Side-chain swaps in an antibody Fv against a bacterial NifU domain protein

The target was the bacterial NIF system FeS cluster assembly NifU N-terminal domain-containing protein: MKVAEYVKQGLKNFVEAEEEGLKGSCTEGCHRVTVFVKKENGKVVDCKFNATKRCKKLLAITDYMCELVKKKGTEPTKEEILSLFPEEKERDKMENRADIALKALKEALS

The starting Fv, with heavy (H:) and light (L:) chains each numbered sequentially, was: VH: QVQLQESGPGLVKPSETLSLTCTVSGFSSKNYEDHWVRQAPGKGLEWLGVITDEDDTYYNTPFTSRLTISVDTSKNQFSLKLSSVTAADTAVYYCAREDEEAELHWGQGTLVTVSS VL: EIVLTQSPDFQSVTPKEKVTITCRASQSVRDDLHWYQQKPDQSPKLLIKHASESISGIPSRFSGSGSGTDFTLTINSLEAEDAATYYCQQDLDELSTFGQGTKLEIK

Folding the sequences together gives this model.
């Protein structure tokens, strides 16, 4: 799947305002993400995020990360996140954005 | 040290295309966004548009039909083309690169005058 | 489009006084609001990023506060060199915008 197709379908976990719960952030210039997490019985049951609206790779990656963490109840791997986007050519940027998203999630869960 | 320098014609005739190039030196990060901003004489700053490090472009609403921003990474350059110019497009044009610390590095600015 | 409205448009100020400049956004920009200083014939200079974050090399008399729609730049003890035009900028939206500017002059 391509990032552009993912974003065009609509982000499921994007929020405009601050959310309740556990919070984590990561910033690398214009690539800025904040993740909001809720847990029940030690497992993640809700994941929302805000990020800079121009960063389409980060938006898609973070939204899909939130889908995976809600499904698993725990942090997904970078490979699990990136497996949805095999058609994206700029793999170093895709990996960088996944690292940013996971760093924000790890901070929220620590 | 990061340096940005605008280059291009200082005088453009009405109805023609304003074309500027920004050359970037001393910058090594892969994470950046490249902006164009202008300032008419005696007026405030006006954001024109941006090209992201993912090659997406976003143009300020009044300029969507006239503005093109492009990048040439092999030359460390990004460019502005503004078509169908009028006297209202007379301004100092700034290029700026946003780095990984969210700081804009600005060029000196170049005056472009639209006159017959 | 997110419109940023600054207040005041112009202020004549005395050295050593505290100065405040406000910026109102037409919708929430969270903390993605930045403050710039521009002196005559110079490029803009970043003073404060993300509403309140300090910038290396900027005097500590400059501070920022606010979030959402209401933001303030404060100069705690004005110096003569602070005579300039000040702009707020939001960068949350796909389309960035600047405020109209606030000109400070020294009495």
């Amino acid at each position: 799947m391509k990032v552009a197709e993912y974003v065009k379908q609509g982000l499921k976990n994007f929020v405009e305002a601050e959310e309740e719960g556990l919070k984590g952030s990561c910033t690398e210039g214009c690539h800025r993400v904040t993740v909001f997490v809720k847990k029940e019985n030690g497992k993640v049951v809700d994941c929302k995020f805000n990020a800079t609206k121009r960063c389409k790779k980060l938006l898609a990656i973070t939204d899909y990360m939130c889908e995976l963490v809600k499904k698993k109840g725990t942090e997904p791997t970078k490979e699990e996140i990136l497996s949805l986007f095999p058609e994206e050519k700029e793999r170093d940027k895709m990996e960088n954005r996944a690292d940013i998203a996971l760093k924000a999630l790890k901070e929220a869960l620590s | 040290q990061v340096q940005l320098q605008e280059s291009g014609p200082g005088l453009v005739k009405p109805s023609e295309t304003l074309s500027l190039t920004c050359t970037v030196s001393g910058f090594s990060s892969k994470n950046y966004e490249d902006h164009w901003v202008r300032q008419a004489p005696g007026k405030g700053l006006e954001w024109l548009g941006v090209i992201t490090d993912e090659d997406d472009t976003y143009y300020n609403t009044p300029f969507t039909s006239r503005l093109t921003i492009s990048v040439d990474t092999s030359k460390n350059q990004f460019s502005l083309k503004l078509s169908s110019v009028t006297a209202a497009d007379t301004a100092v044009y700034y290029c700026a690169r946003e780095d990984e610390e969210a700081e804009l590095h600005w060029g000196q600015g170049t005056l472009v005058t639209v006159s017959s | 489009e997110i419109v940023l409205t600054q207040s005041p448009d112009f202020q004549s100020v005395t050295p050593k006084e505290k100065v405040t400049i406000t910026c109102r956004a037409s919708q929430s920009v969270r903390d993605d609001l930045h403050w710039y200083q521009q002196k005559p014939d110079q490029s803009p200079k970043l003073l404060i990023k993300h509403a309140s974050e300090s910038i290396s090399g900027i005097p500590s008399r400059f501070s920022g506060s606010g979030s959402g729609t209401d933001f303030t730049l404060t100069i705690n003890s004005l110096e003569a060199e602070d005579a300039a035009t000040y702009y707020c900028q939001q960068d949350l939206d796909e389309l960035s915008t600047f405020g109209q500017g606030t000109k400070l002059e020294i009495k």

All structures and binding outcomes described here were computed predictions, not measurements.

The first trial swapped Y to W at position H:58, where the tyrosine lay against target R54. The variant was predicted to bind worse, and the starting design remained the parent. Tryptophan still touched R54, but target K56 changed salt-bridge partners from L:E94 to H:D56, suggesting that the larger ring disturbed its neighbours.

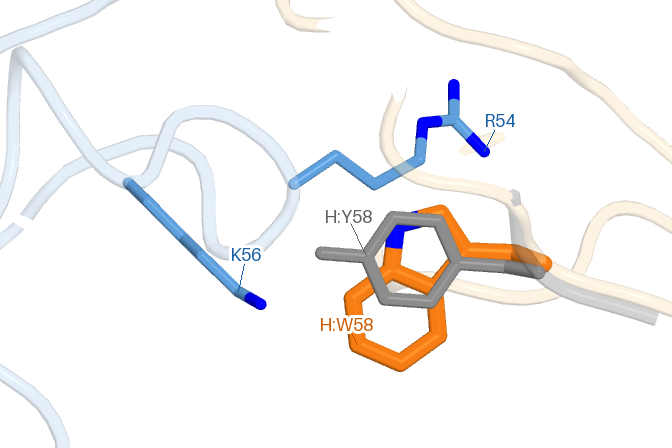
Y to W at position H:58 near target R54 and K56, with the old side chain gray, the new one orange and target residues blue. Here and below, any dashes link polar atoms that lie close in one sampled model; the text goes by what most predictions agree on, which may be fewer bonds.

Trial 2 swapped T to Y at position H:52, another residue resting on target R54. Predicted affinity fell. The tyrosine reached target C30, H31 and C55 instead, while H:D53 lost hydrogen bonds and sat near the like charge of target E90. The added bulk probably displaced this part of CDR-H2.

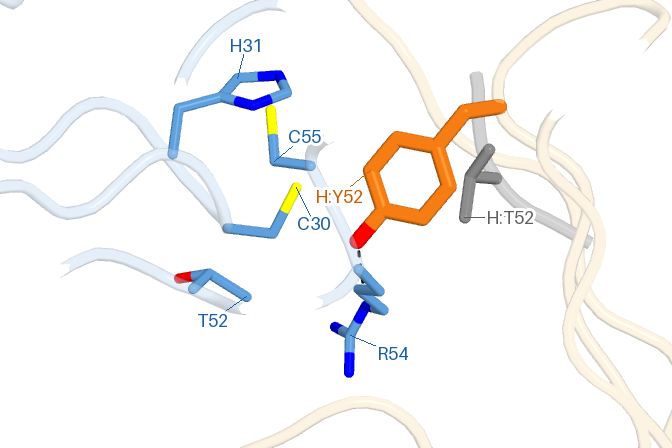
T to Y at position H:52, with target C30, H31, R54 and C55.

Trial 3 combined D to E at position L:32 with E to Q at position L:94. The original acids formed salt bridges with target R32 and K56, respectively. The prediction hardly moved, and neither swap was kept. L:E32 preserved its bridge, L:Q94 hydrogen-bonded to the target K53 backbone, and H:D56 took over the pairing with K56, which may have offset the lost charge.

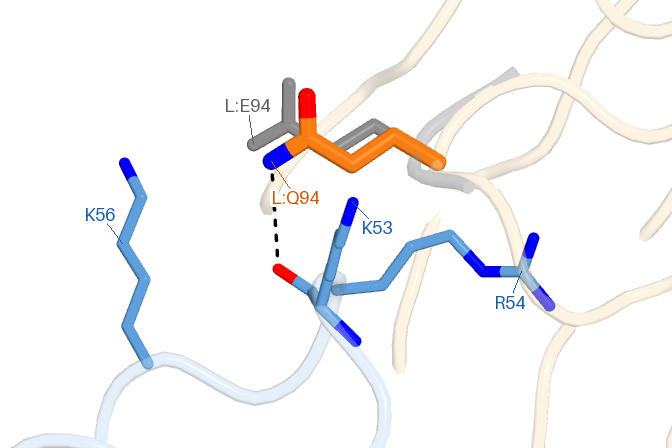
E to Q at position L:94, with target K53, R54 and K56.

Trial 4 swapped S to K at position H:29 and L to Y at position L:92. The serine had no lasting contact, and the leucine only grazed target N50 and K53. This pair came out ahead in the prediction and became the parent. L:Y92 lay against both residues, hydrogen-bonded to target E16 and N50, and formed a backbone-to-backbone bond with K53, whereas H:K29 found no regular partner. The contacts pointed toward the tyrosine, although this trial did not separate the swaps.

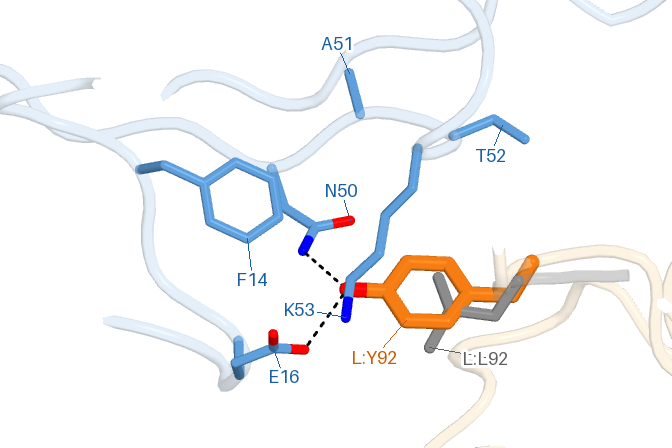
L to Y at position L:92, with target E16, N50 and K53.

In trial 5, the swap was R to G at position L:30, removing a side chain that hydrogen-bonded to target T34 and N50. Predicted affinity was about level, and the parent was retained. Glycine made no persistent contact, so the arginine had apparently contributed little overall, perhaps because ordering a long, flexible side chain carries a cost.

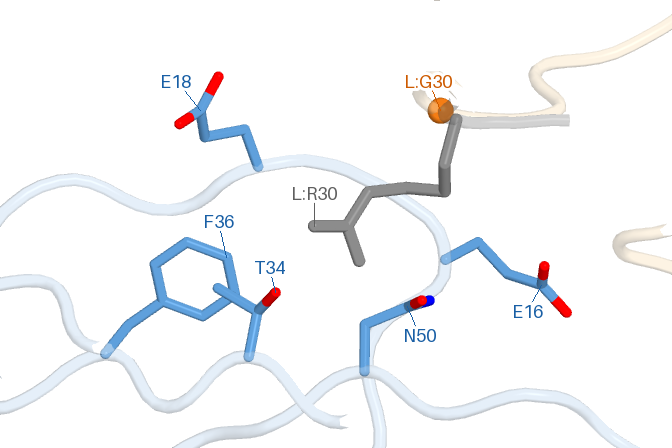
R to G at position L:30, with target T34, F36 and N50.

Trial 6 paired D to N at position L:91 with D to A at position L:93. Both aspartates engaged target R54, the first by a salt bridge and the second through its backbone. The variant was predicted to bind about as well as the parent and was set aside. Both new residues hydrogen-bonded to R54, and H:E98 supplied a replacement salt bridge, a plausible compensation.

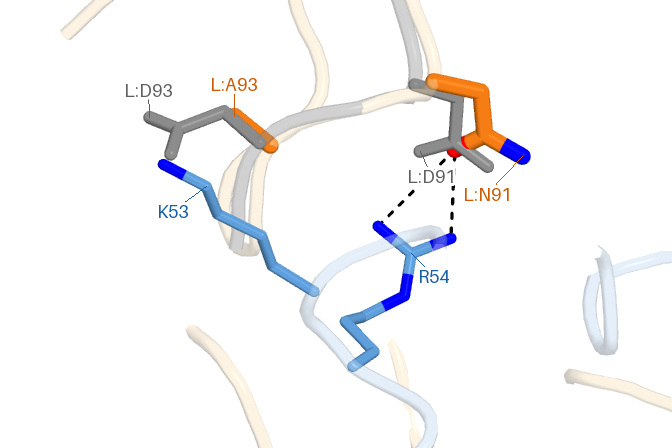
D to N at position L:91 and D to A at position L:93, with target K53 and R54.

Trial 7 swapped D to Q at position L:32, where the aspartate was paired with target R32. The swap was predicted to stabilize the complex and was carried forward. Glutamine stayed against R32 and added a hydrogen bond to target T52, while L:R30 gained bonds to target E16 and E18. With acidic L:D31 next door, a longer, neutral amide may have been more useful than another charge.

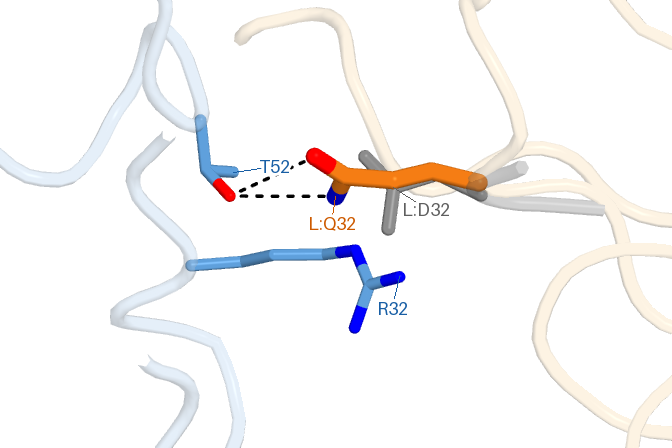
D to Q at position L:32, with target R32 and T52.

Trial 8 swapped Y to Q at position L:92, whose tyrosine engaged target E16, N50 and K53. It came out behind in the prediction. Glutamine kept hydrogen bonds to N50 and K53 and reached the target A51 backbone, but lost the E16 bond and the ring's packing. Polar contacts alone seemed insufficient here.

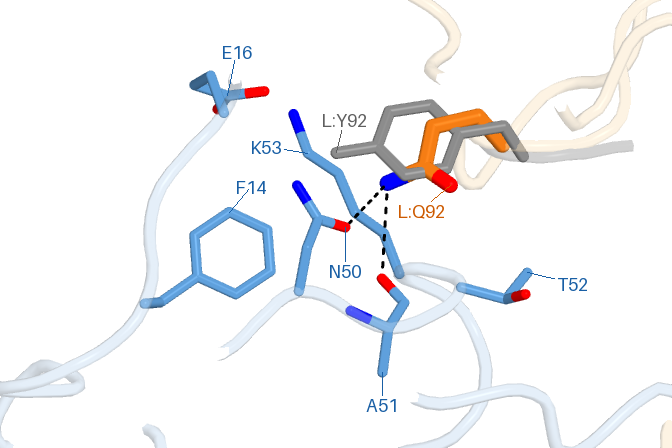
Y to Q at position L:92, with target E16, N50, A51 and K53.

Trial 9 combined N to L at position H:31 with Y to W at position L:92. The asparagine brushed target E28, N96 and R97, and the tyrosine held target E16, N50 and K53. Predicted affinity fell sharply. Leucine made only glancing contacts, and tryptophan rested on N50 without the tyrosine's hydrogen bonds. Losing polar partners at either position could have been responsible.

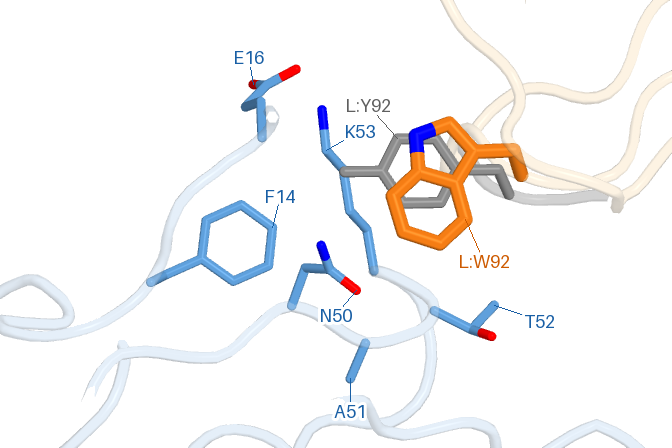
Y to W at position L:92, with target E16, N50 and K53.

Trial 10 swapped D to R at position H:53 and R to K at position L:30. The aspartate formed a salt bridge with target R97, and the arginine one with target E18. Together the swaps were predicted to destabilize the complex. Both bridges disappeared, as did that between H:E54 and R97, although L:K30 still bonded to the target E16 backbone. A positive charge near target K93 and R97 was probably unfavorable, but its effect was not isolated.

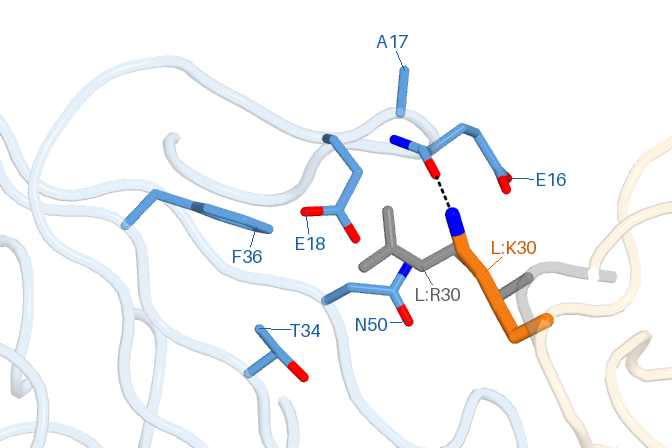
R to K at position L:30, with target E16, E18 and N50.

In trial 11, the swap was D to P at position L:93, whose backbone hydrogen-bonded to target R54. The variant was predicted to bind worse. Proline touched target K53, but the R54 bond was lost, along with the backbone bond from L:Y92 to K53. Proline lacks an amide hydrogen and restricts the backbone, so it likely distorted CDR-L3.

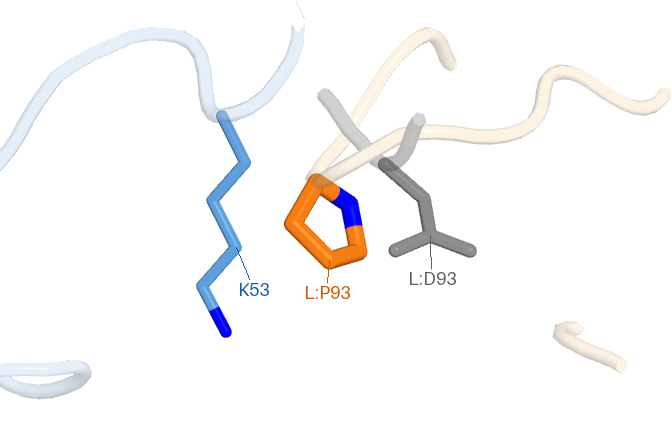
D to P at position L:93, with target K53.

Trial 12 swapped Y to P at position L:92, replacing the residue that bonded to target E16, N50 and K53. It came out far behind in the prediction. Proline only skimmed target T52 and K53. Unlike glutamine, it gave up the backbone bond as well as the ring contacts, which may explain the larger penalty.

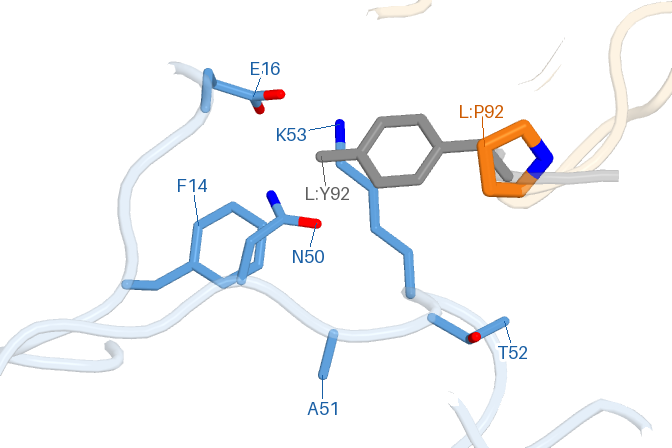
Y to P at position L:92, with target E16, N50, T52 and K53.

Trial 13 swapped R to Y at position L:30, where the arginine contacted target E16, E18 and N50. Predicted affinity rose, and the variant became the parent. The ring settled against target A17, E18, T34, F36 and N50, with a hydrogen bond to E18 replacing the salt bridge. Covering this partly nonpolar patch plausibly offered more than arginine, lysine or glycine could.

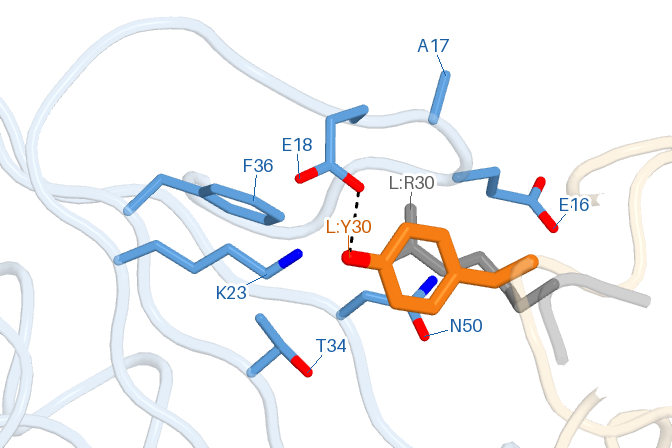
R to Y at position L:30, with target A17, E18, T34, F36 and N50.

Trial 14 swapped Y to R at position L:92, where the tyrosine still engaged target E16, N50 and K53. The swap was predicted to destabilize the complex greatly. Arginine held no stable contact, and L:Y30 lost its bond to target E18. A flexible cation was probably a poor substitute for a ring lying beside the positively charged K53.

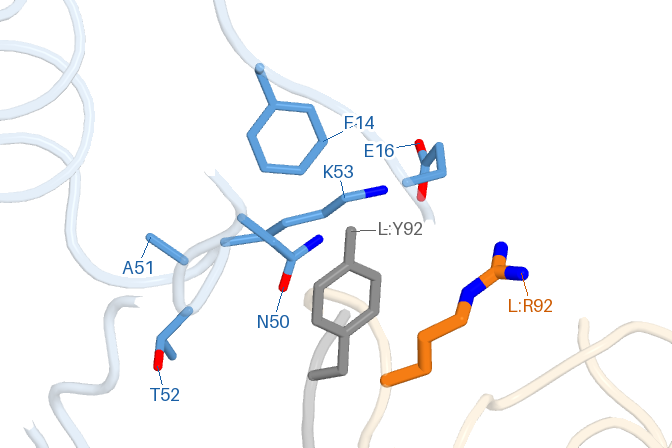
Y to R at position L:92, with target E16, N50 and K53.

Trial 15 swapped D to I at position L:93. In this parent, the aspartate formed a salt bridge with target K53 in addition to its backbone bond to target R54. The variant was predicted to bind much worse. Isoleucine kept the backbone bond but lost the bridge. Alanine had been tolerated in trial 6, before that bridge appeared, so either the lost charge or the branched bulk may have mattered. The contacts did not fully explain the size of the drop.

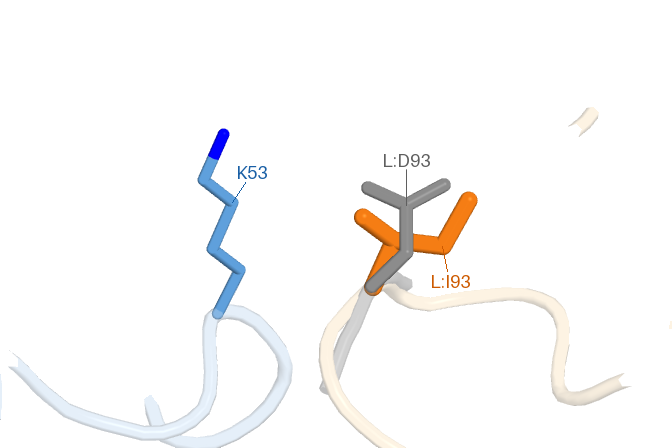
D to I at position L:93, with target K53.

The best design was that of trial 13, carrying H:K29, L:Y30, L:Q32 and L:Y92. It had a confidently modelled interface and was predicted to bind far better than the start. Its sequence was: VH: QVQLQESGPGLVKPSETLSLTCTVSGFSKKNYEDHWVRQAPGKGLEWLGVITDEDDTYYNTPFTSRLTISVDTSKNQFSLKLSSVTAADTAVYYCAREDEEAELHWGQGTLVTVSS VL: EIVLTQSPDFQSVTPKEKVTITCRASQSVYDQLHWYQQKPDQSPKLLIKHASESISGIPSRFSGSGSGTDFTLTINSLEAEDAATYYCQQDYDELSTFGQGTKLEIK

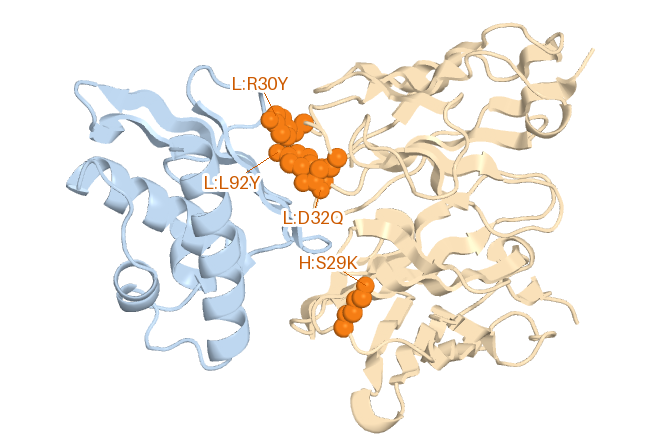
The whole final complex, with the target pale blue, the binder pale orange and side chains that differ from the start as orange spheres.

Overall, the predictions favored two light-chain tyrosines beside a largely acidic binding surface. L:Y92 combined ring packing with hydrogen bonds to target E16, N50 and K53, and L:Y30 covered the patch around target T34 and F36. At L:32, they favored a neutral amide able to reach target T52. H:K29 came along without an evident role. Acids matched the target's basic residues: H:E33 and L:D91 at R54, H:D53 and H:E54 at R97, L:D31 and L:E53 at R32, L:D93 at K53 and L:E94 at K56. Those at L:91 and L:94 appeared replaceable when another acid stepped in. The predictions disfavored every tested replacement of L:Y92, proline or isoleucine at L:93, larger side chains at H:52 and H:58 and, less certainly, a positive charge at H:53.